The starting design is a 65-residue minibinder, modelled against a diguanylate cyclase from Gammaproteobacteria.

Target sequence: MPTMTTTGEISMSPISNSGNLVPLFEENTFDETPMDVSHLLQLSNQLQTSLDIESILTEFSENIQSIVTHGHLSYEHEEQEIAFSVGKNARHKVSYRLTVNDEILGTLLISRRRKFKAEECRQLENLLCTLLYPLRNALLYHSALSAAHKDPLTGIGNRAALNEVLDREIELAQRHQRPLGMIVIDIDHFKSINDTYGHSIGDCLLKAMANCADNTIRLSDQLFRYGGEEFVVLLPETDGKGVKRLADRIRRNVAEMDCACEGKHIKMTASFGVATLRKDEDGKALFARADQALYQAKKDGRNCTRIAK

Starting binder: MLIKIIDEEGNISYVDSDDVKVLSTQEALWDGERITVVVLRAKSGKYYALLPDGRVVPFDPSKRR

The predicted pose of the binder on its target:
């Protein structure tokens, strides 16, 4: 029998509107858990009223305190890059990997200064059952929102994501009187590449462009695919000199990249238009200035950066 | 409080929560799909299961397919 730390896994299948419930294996005896069934039902109902993961986890933590005291609760979902924590980490920990029908819902951990009793772990396991479907629904909702705002080929933000983020960043920049930069990028001769090598290789180059740009920008910067071969970078708190410097770094990295696509080695370049937000300018006007600078870059021979007036 | 029980045919009945004890969790199949339920036992000796969506259904922990 393997030795394990205080770690459990609670696993669930999707529940239909009707059906027959049958145990996986016969059980004739059960340990009684000192717990009020009314509390479980109340918690279950309360958690189902939200699709916000942080709200669900906060409500769960608060409602279980009278049963399983803890100073800290954390939750992580690796694939969707979600992390949540409340309170201060402590020495004694219990951790649960949450699953539904082999789908990973993440890992939940609670901790405190005193050891958890076996009875408290049983109570927690009963309480965690009330969390699984609210959490799964919130994760599904979060994934659907992410897919609606992501480009399926490159995985970066799409045009819809840019439109939402741009309006917010302009409001913040103007309120706090901070600079905001924009870079508009277009792959040089992309139609010709597709005509020569086919769309499969064109798609490989789009992925390569997105990866190169993403690896060059800072964590605070945001990258979007605006169109077929067009990309946009937003740079919070960045003045015109900083925007130009980052654009030129991306441009050089792209030009130096050797794209290995389907056994072929393909080089590409891109052209760049750069603008910084003006006082009282909206997102449409900012984009238009950056786009006009991009047009000039193409007219000036491509593989260059131009700054909006 | 009254606990609403929904059987496999969709029929509704009620049990007083004061008459119900919480046991432990158990793995079960719901139309062939694996789920974890909270096992409940009433004073009558009947068992129920709290499903992860908040429904409470009749349950026979000794019955297996």
């Amino acid at each position: 029998m393997p030795t394990m730390t205080t770690t459990g896994e609670i696993s669930m299948s999707p529940i239909s509107n009707s059906g027959n419930l049958v145990p996986l294996f016969e059980e004739n005896t059960f340990d009684e858990t000192p717990m009020d069934v009314s509390h479980l039902l109340q918690l279950s109902n309360q958690l189902q009223t939200s699709l916000d993961i942080e709200s669900i986890l906060t409500e769960f933590s608060e409602n279980i305190q009278s049963i399983v005291t803890h100073g800290h609760l954390s939750y992580e979902h690796e694939e969707q890059e979600i992390a949540f924590s409340v309170g201060k980490n402590a020495r004694h920990k219990v951790s649960y990997r949450l699953t539904v029908n082999d789908e990973i819902l993440g890992t939940l951990l609670i901790s405190r200064r005193r050891k958890f009793k076996a009875e408290e772990c049983r109570q927690l396991e009963n309480l965690l059952c009330t969390l699984l479907y609210p959490l799964r629904n919130a994760l599904l909702y979060h994934s659907a929102l992410s897919a609606a705002h992501k480009d399926p080929l490159t995985g970066i933000g799409n045009r819809a994501a840019l439109n939402e983020v741009l309006d917010r960043e302009i409001e913040l920049a103007q309120r706090h009187q901070r600079p905001l930069g924009m870079i508009v990028i277009d792959i040089d001769h992309f139609k010709s590449i597709n005509d020569t090598y086919g769309h499969s290789i064109g798609d490989c180059l789009l992925k390569a462009m997105a990866n190169c740009a993403d690896n060059t920008i800072r964590l605070s910067d945001q990258l979007f695919r605006y169109g077929g071969e067009e990309f946009v970078v937003l740079l919070p708190e960045t003045d015109g000199k900083g925007v130009k410097r980052l654009a030129d770094r991306i441009r050089r990295n792209v030009a130096e990249m050797d794209c290995a696509c389907e056994g072929k080695h393909i080089k590409m370049t891109a052209s760049f238009g750069v603008a910084t937000l003006r006082k009282d300018e909206d997102g449409k006007a900012l984009f238009a200035r950056a786009d006009q600078a991009l047009y000039q870059a193409k007219k000036d021979g491509r593989n260059c950066t131009r700054i909006a007036k | 409080m009254l606990i609403k029980i929904i059987d496999e045919e969709g029929n509704i009945s009620y049990v007083d929560s004061d008459d119900v004890k919480v046991l432990s969790t158990q793995e079960a199949l719901w139309d062939g799909e694996r789920i974890t339920v909270v096992v409940l036992r009433a004073k009558s000796g009947k068992y129920y299961a709290l499903l992860p969506d908040g429904r409470v259904v009749p349950f026979d922990p000794s019955k297996r397919r």

The binder is built mainly of strands, and the target's extended N-terminal stretch drapes across them. Binder E27 and L29 pair backbone to backbone with target L24 and V22, while target L21 and F30 each lie among several binder side chains. Nearby, the binder meets the target helices that carry V37, L40 and L41, and E125, N126 and C129.

Every structure and outcome here is computed rather than measured, with each effect judged by comparing predicted interfaces. Each round makes one mutation in the template, meaning the best design so far.

## Round 1: V39W

Does V39W make this binder stickier to the target? No, it is predicted to be far less sticky. Binder V39 sits on the fourth strand and touches the ring of target F30. With tryptophan there, the complex cannot be modelled reliably, so the new contacts are unknown. Tryptophan is much larger than valine, and its present surroundings may not leave it enough room. The starting design remains the template.

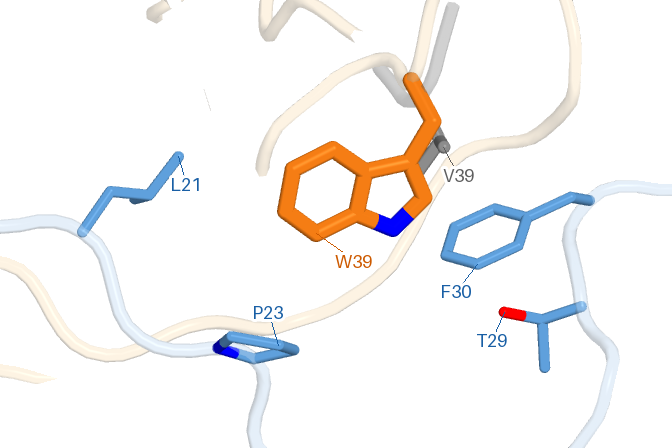
V39W near target L21, P23, T29 and F30, with the old side chain in gray, the new one in orange and the target's residues in blue. These views use one predicted model apiece and draw its polar contacts as dashes; some don't hold up in repeat predictions, and the text doesn't count them.

## Round 2: R34Y

Is R34Y harmful or helpful to the complex with the target? Harmful, by the prediction. Binder R34, also on the fourth strand, hydrogen-bonds through its backbone to target S13 and leans against target L24. The tyrosine variant has no dependable placement on the target. A rigid, neutral ring may be a poor substitute for a long, flexible, positive side chain, and the mutation is dropped.

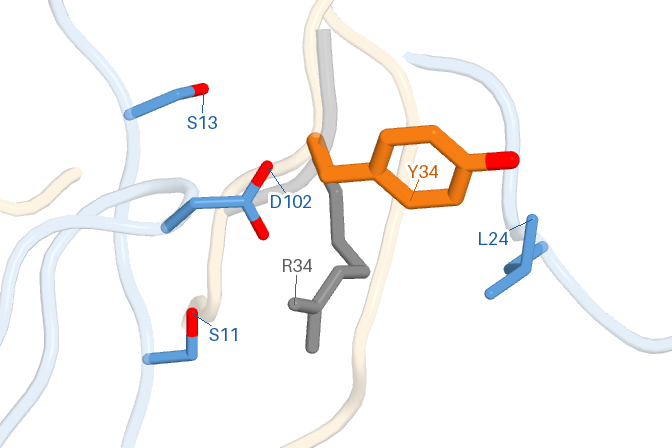
R34Y with target S11, S13, L24 and D102.

## Round 3: T25I

What happens to binding if we go with T25I? Predicted binding gets much weaker. Binder T25, on the third strand, rests against E125 and N126 on a target helix, and the isoleucine variant settles into no clear position. Both side chains branch close to the backbone, but isoleucine is larger and has no hydroxyl. It probably suits these polar neighbours less well, and T25 stays.

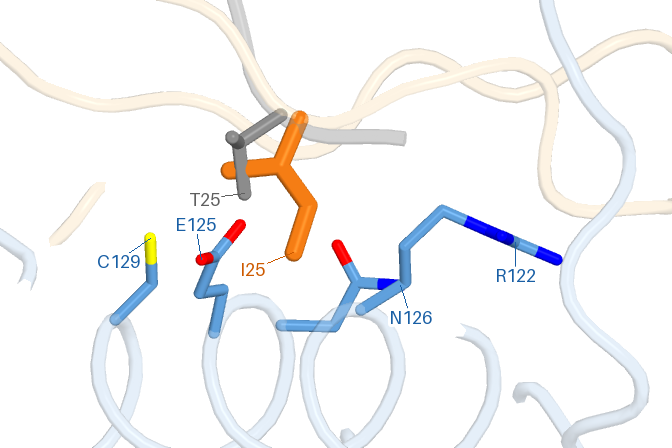
T25I, with the variant laid onto the earlier design's pose, beside target R122, E125, N126 and C129.

## Round 4: R34E

Is binding lost with R34E? Yes, modelled binding declines. Glutamate keeps arginine's contact with target L24 and a backbone hydrogen bond to target S13, but the backbone-to-backbone pairing with S13 disappears. Binder R64 also loses its hold on target L24.

The target is acidic in this area, with D102 close by, so a negative charge may be unwelcome. Neutral tyrosine also fares worse, which suggests that arginine contributes something of its own, perhaps its charge or reach. R34 is retained.

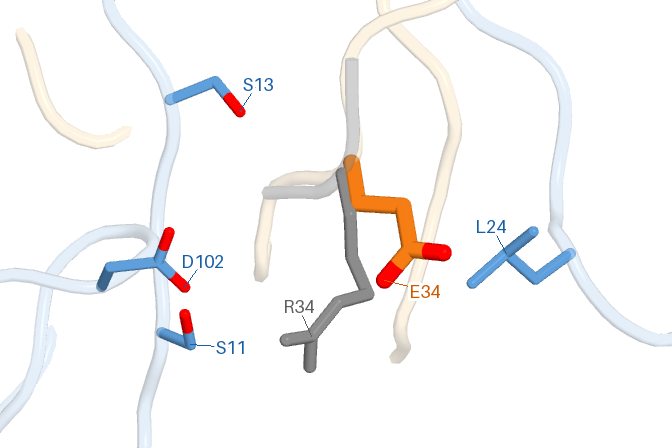
R34E alongside target S11, S13, L24 and D102.

## Round 5: T25L

Does T25L make this binder stickier to the target? No, the prediction makes it less sticky, though the drop is smaller than with isoleucine. Threonine lies against target E125 and N126, whereas the leucine variant gives no trustworthy structure to inspect. Two larger, hydrophobic replacements have now scored below threonine, so this spot seems to prefer a small polar side chain. The template is unchanged.

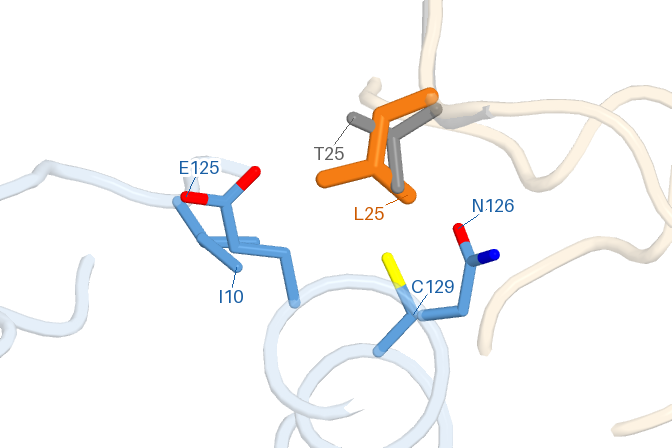
T25L next to target I10, E125, N126 and C129.

## Round 6: L50I

Is L50I harmful or helpful to the complex with the target? Neither; it is computed to be roughly neutral. Binder L50, on the fifth strand, meets target L40 and L41, and isoleucine reaches the same residues. Elsewhere, binder V20 slips off target V37 and binder R64 leaves target L24, at little apparent cost. This hydrophobic patch seems to accept either shape of side chain. With nothing gained, L50 stays.

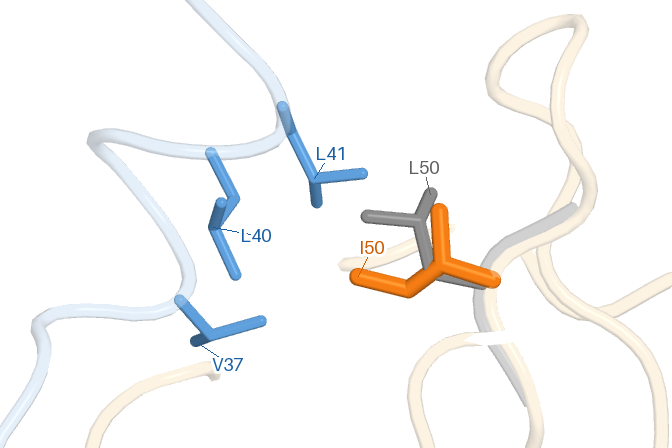
L50I with target V37, L40 and L41.

## Round 7: P52S

What happens to binding if we go with P52S? Very little; predicted binding is roughly unchanged. Binder P52 lies in a loop, nestled against target M12, I15 and Y133. Serine only grazes these residues and their neighbours, while binder L51 and R64 lose touch with target L21 and L24, respectively. The proline's snug fit therefore appears dispensable in this template, but serine brings no advantage and is not kept.

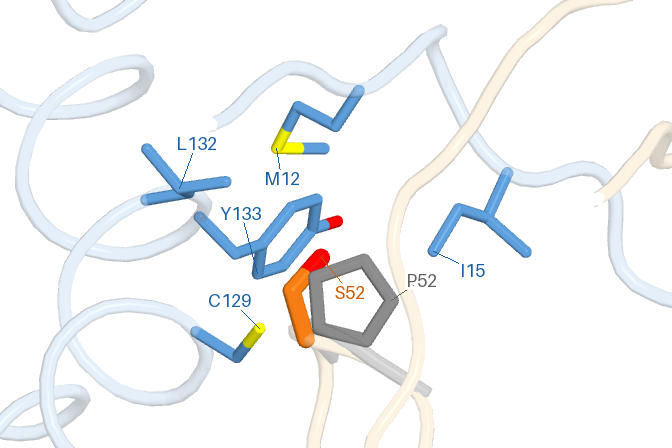
P52S among target M12, I15, C129, L132 and Y133.

## Round 8: V20D

Is binding lost with V20D? Yes, predicted binding declines steeply. Binder V20, on the third strand, makes a hydrophobic contact with target V37, and the aspartate variant cannot be placed with any certainty.

That contact vanishes harmlessly in round 6, so its loss alone is an unlikely explanation. More plausibly, a charge is costly beside this nonpolar patch, or aspartate, a poor strand former, unsettles the binder itself. V20 stays.

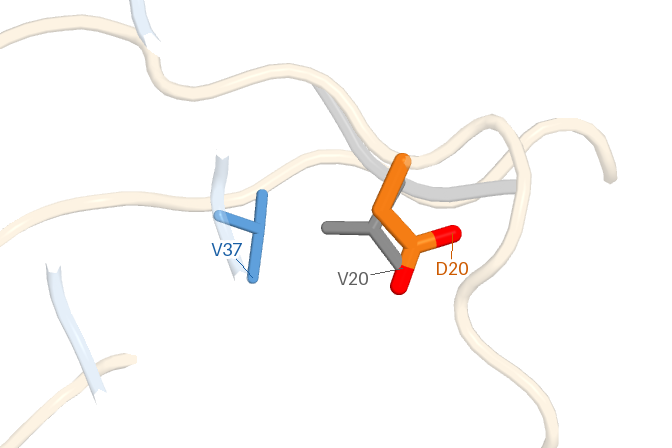
V20D beside target V37.

## Round 9: I35V

Does I35V make this binder stickier to the target? No, it is modelled as about equally sticky. Binder I35, on the fourth strand, presses against target M12, S13, I15 and L21. Valine is one carbon smaller and only brushes them. It is still hydrophobic and well suited to a strand, which may be enough here. The template keeps I35.

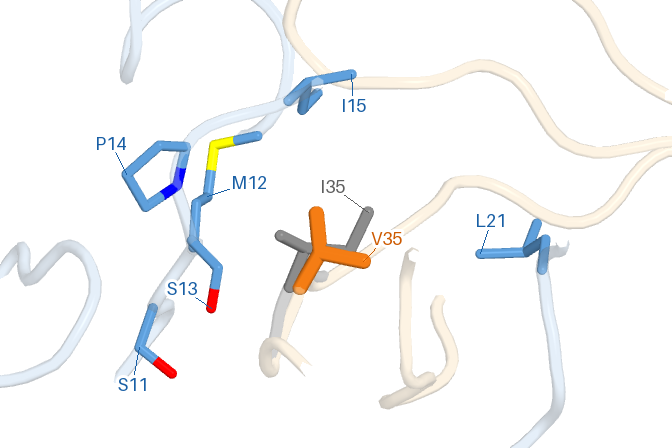
I35V with target S11, M12, S13, P14, I15 and L21.

## Round 10: G54K

Is G54K harmful or helpful to the complex with the target? It is predicted to be harmful. Binder G54, at the start of the sixth strand, makes only faint contact with target L41, S44 and Q48. The lysine variant yields no reliable arrangement. A long side chain may crowd that helix, or the binder's turn may need a backbone shape that comes easily only to glycine. The mutation is set aside.

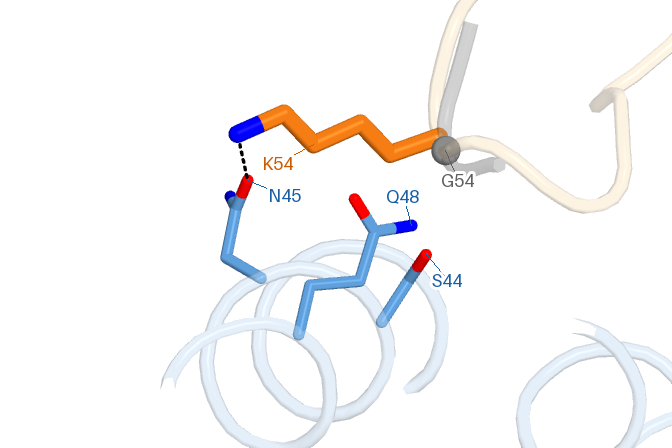
G54K facing target S44, N45 and Q48.

## Round 11: L23G

What happens to binding if we go with L23G? Predicted binding improves. Binder L23, on the third strand, touches target F30 and E32, and its backbone hydrogen-bonds to target T33 and N126. Glycine gives up the side-chain contacts but keeps the hydrogen bonds.

Binder K21 and R41 now reach target F30, although binder P61 loses it and binder T36 leaves target C129. Removing the leucine seems to let the F30 loop settle more comfortably against the binder. The L23G design becomes the template.

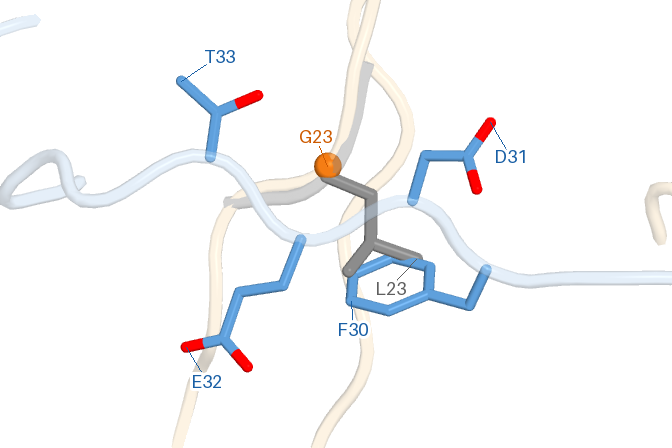
L23G with target F30, D31, E32 and T33.

## Round 12: R41E

Is binding lost with R41E? Yes, it is expected to decline. Binder R41, on the fourth strand, lies against target F30, and glutamate does too. The losses come elsewhere: binder P61 no longer shares a backbone hydrogen bond with target E27, and binder L51 leaves target I15.

Target F30 sits in a loop rich in acidic residues, including E26, E27, D31 and E32. Reversing the charge could repel that loop and shift it. The template keeps R41.

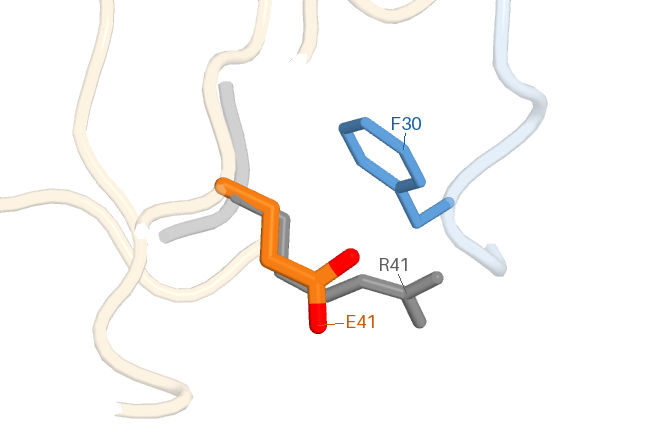
R41E beside target F30.

## Round 13: V39W

Does V39W make this binder stickier to the target, now that the template carries L23G? Yes, it is predicted to be stickier. Valine touches only target F30, while tryptophan spreads across target E27, T29 and F30. Binder E27 gains contact with target F25 and binder P61 with target P23, though binder D31 loses its hydrogen bonding to target N20.

The same mutation is strongly unfavorable in round 1, and L23G is the only difference between the two templates. Positions 23 and 39 lie on neighbouring strands by target F30, so removing the leucine probably makes room for the large ring. The template is now L23G/V39W.

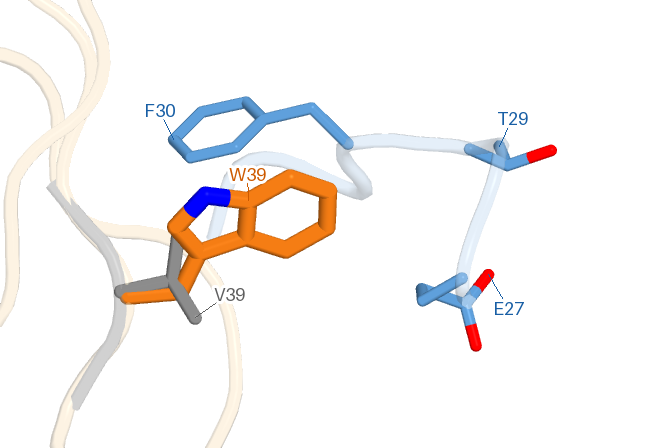
V39W with target E27, T29 and F30.

## Round 14: D53S

Is D53S harmful or helpful to the complex with the target? Helpful, according to the prediction. In the current template, binder loop residue D53 engages the target only through a backbone hydrogen bond to Q48. Serine keeps that bond and adds contact with target Y133. Binder W30 loses contact with target S18, and binder R55 loses its hydrogen bond to target S16.

A small, neutral side chain may sit more easily by the tyrosine ring than a carboxylate does. The mutation is carried forward, giving L23G/V39W/D53S.

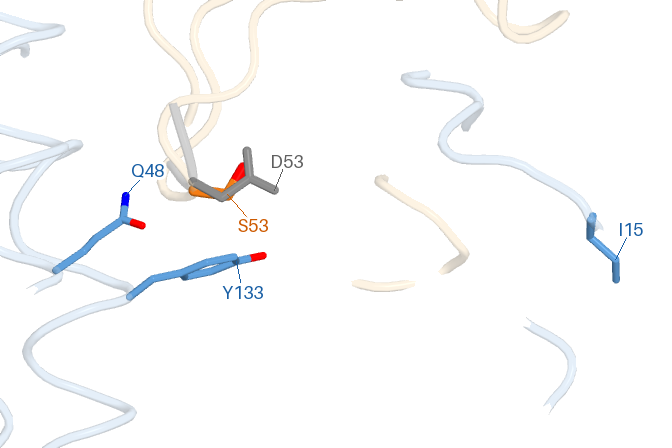
D53S near target I15, Q48 and Y133.

## Round 15: G23A

What happens to binding if we go with G23A? Predicted binding gets much weaker. Binder G23 hydrogen-bonds through its backbone to target T33 and N126. Alanine adds contact with target F30 and keeps the bond to N126, but the bond to T33 is gone.

The larger leucine keeps that bond in the starting design, so size alone does not explain the loss. With binder W39 now alongside, even a methyl group may be enough to displace the target's loop. G23 stays.

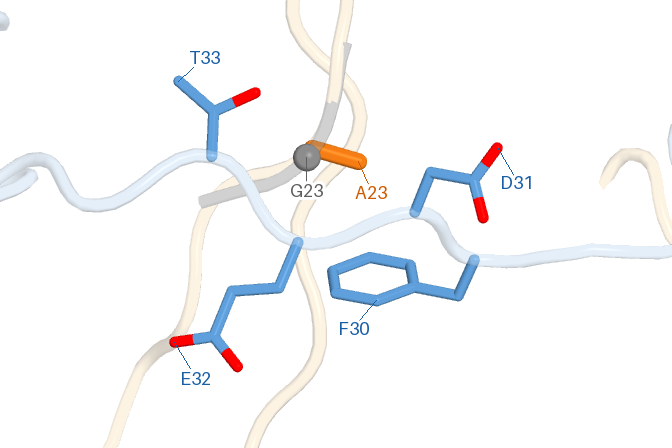
G23A with target F30, D31, E32 and T33.

## The best design

The best design is L23G/V39W/D53S. It is predicted to bind far better than the starting design, and its interface is modelled with confidence.

Final binder: MLIKIIDEEGNISYVDSDDVKVGSTQEALWDGERITVVWLRAKSGKYYALLPSGRVVPFDPSKRR

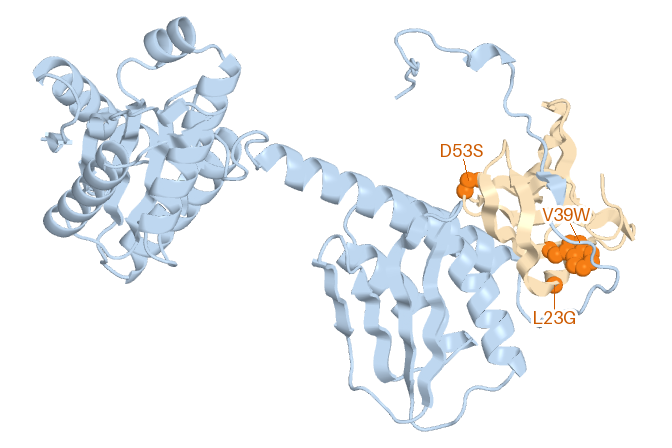
The whole final complex, with the target in pale blue, the binder in pale orange and the side chains that differ from the start as orange spheres.

The target's N-terminal stretch has partly rearranged along the way. The contacts with target I10 through S16 are gone, and binder R34 now pairs with target N101. The results at binder positions 34, 35 and 52 therefore describe the earlier arrangement and may not carry over.

## What this target wants

The predictions favor a binder that holds the target's extended chain by its backbone. Binder V22, E27 and L29 pair with target T33, L24 and V22, respectively, and binder P61 and S62 bond to target E27. Binder A28, W30, V37, V57 and F59 supply a largely hydrophobic bed for target L21.

Around target F30, the favored combination is glycine at binder position 23, tryptophan at 39 and arginine at 41. The tryptophan is favored only once the leucine at 23 has given way to glycine, and with it in place even alanine at 23 is costly.

The target's V37, L40 and L41 patch suits aliphatic side chains, such as valine at binder position 20 and leucine or isoleucine at 50. Small residues are favored along the other helical surfaces: threonine at 25 by target E125 and N126, serine at 53 by target Q48 and Y133, and glycine at 54. Arginine is the best of the residues tried at 34.

The predictions argue against acidic side chains at binder positions 20, 34 and 41, tyrosine at 34, larger hydrophobic residues at 25 and lysine at 54.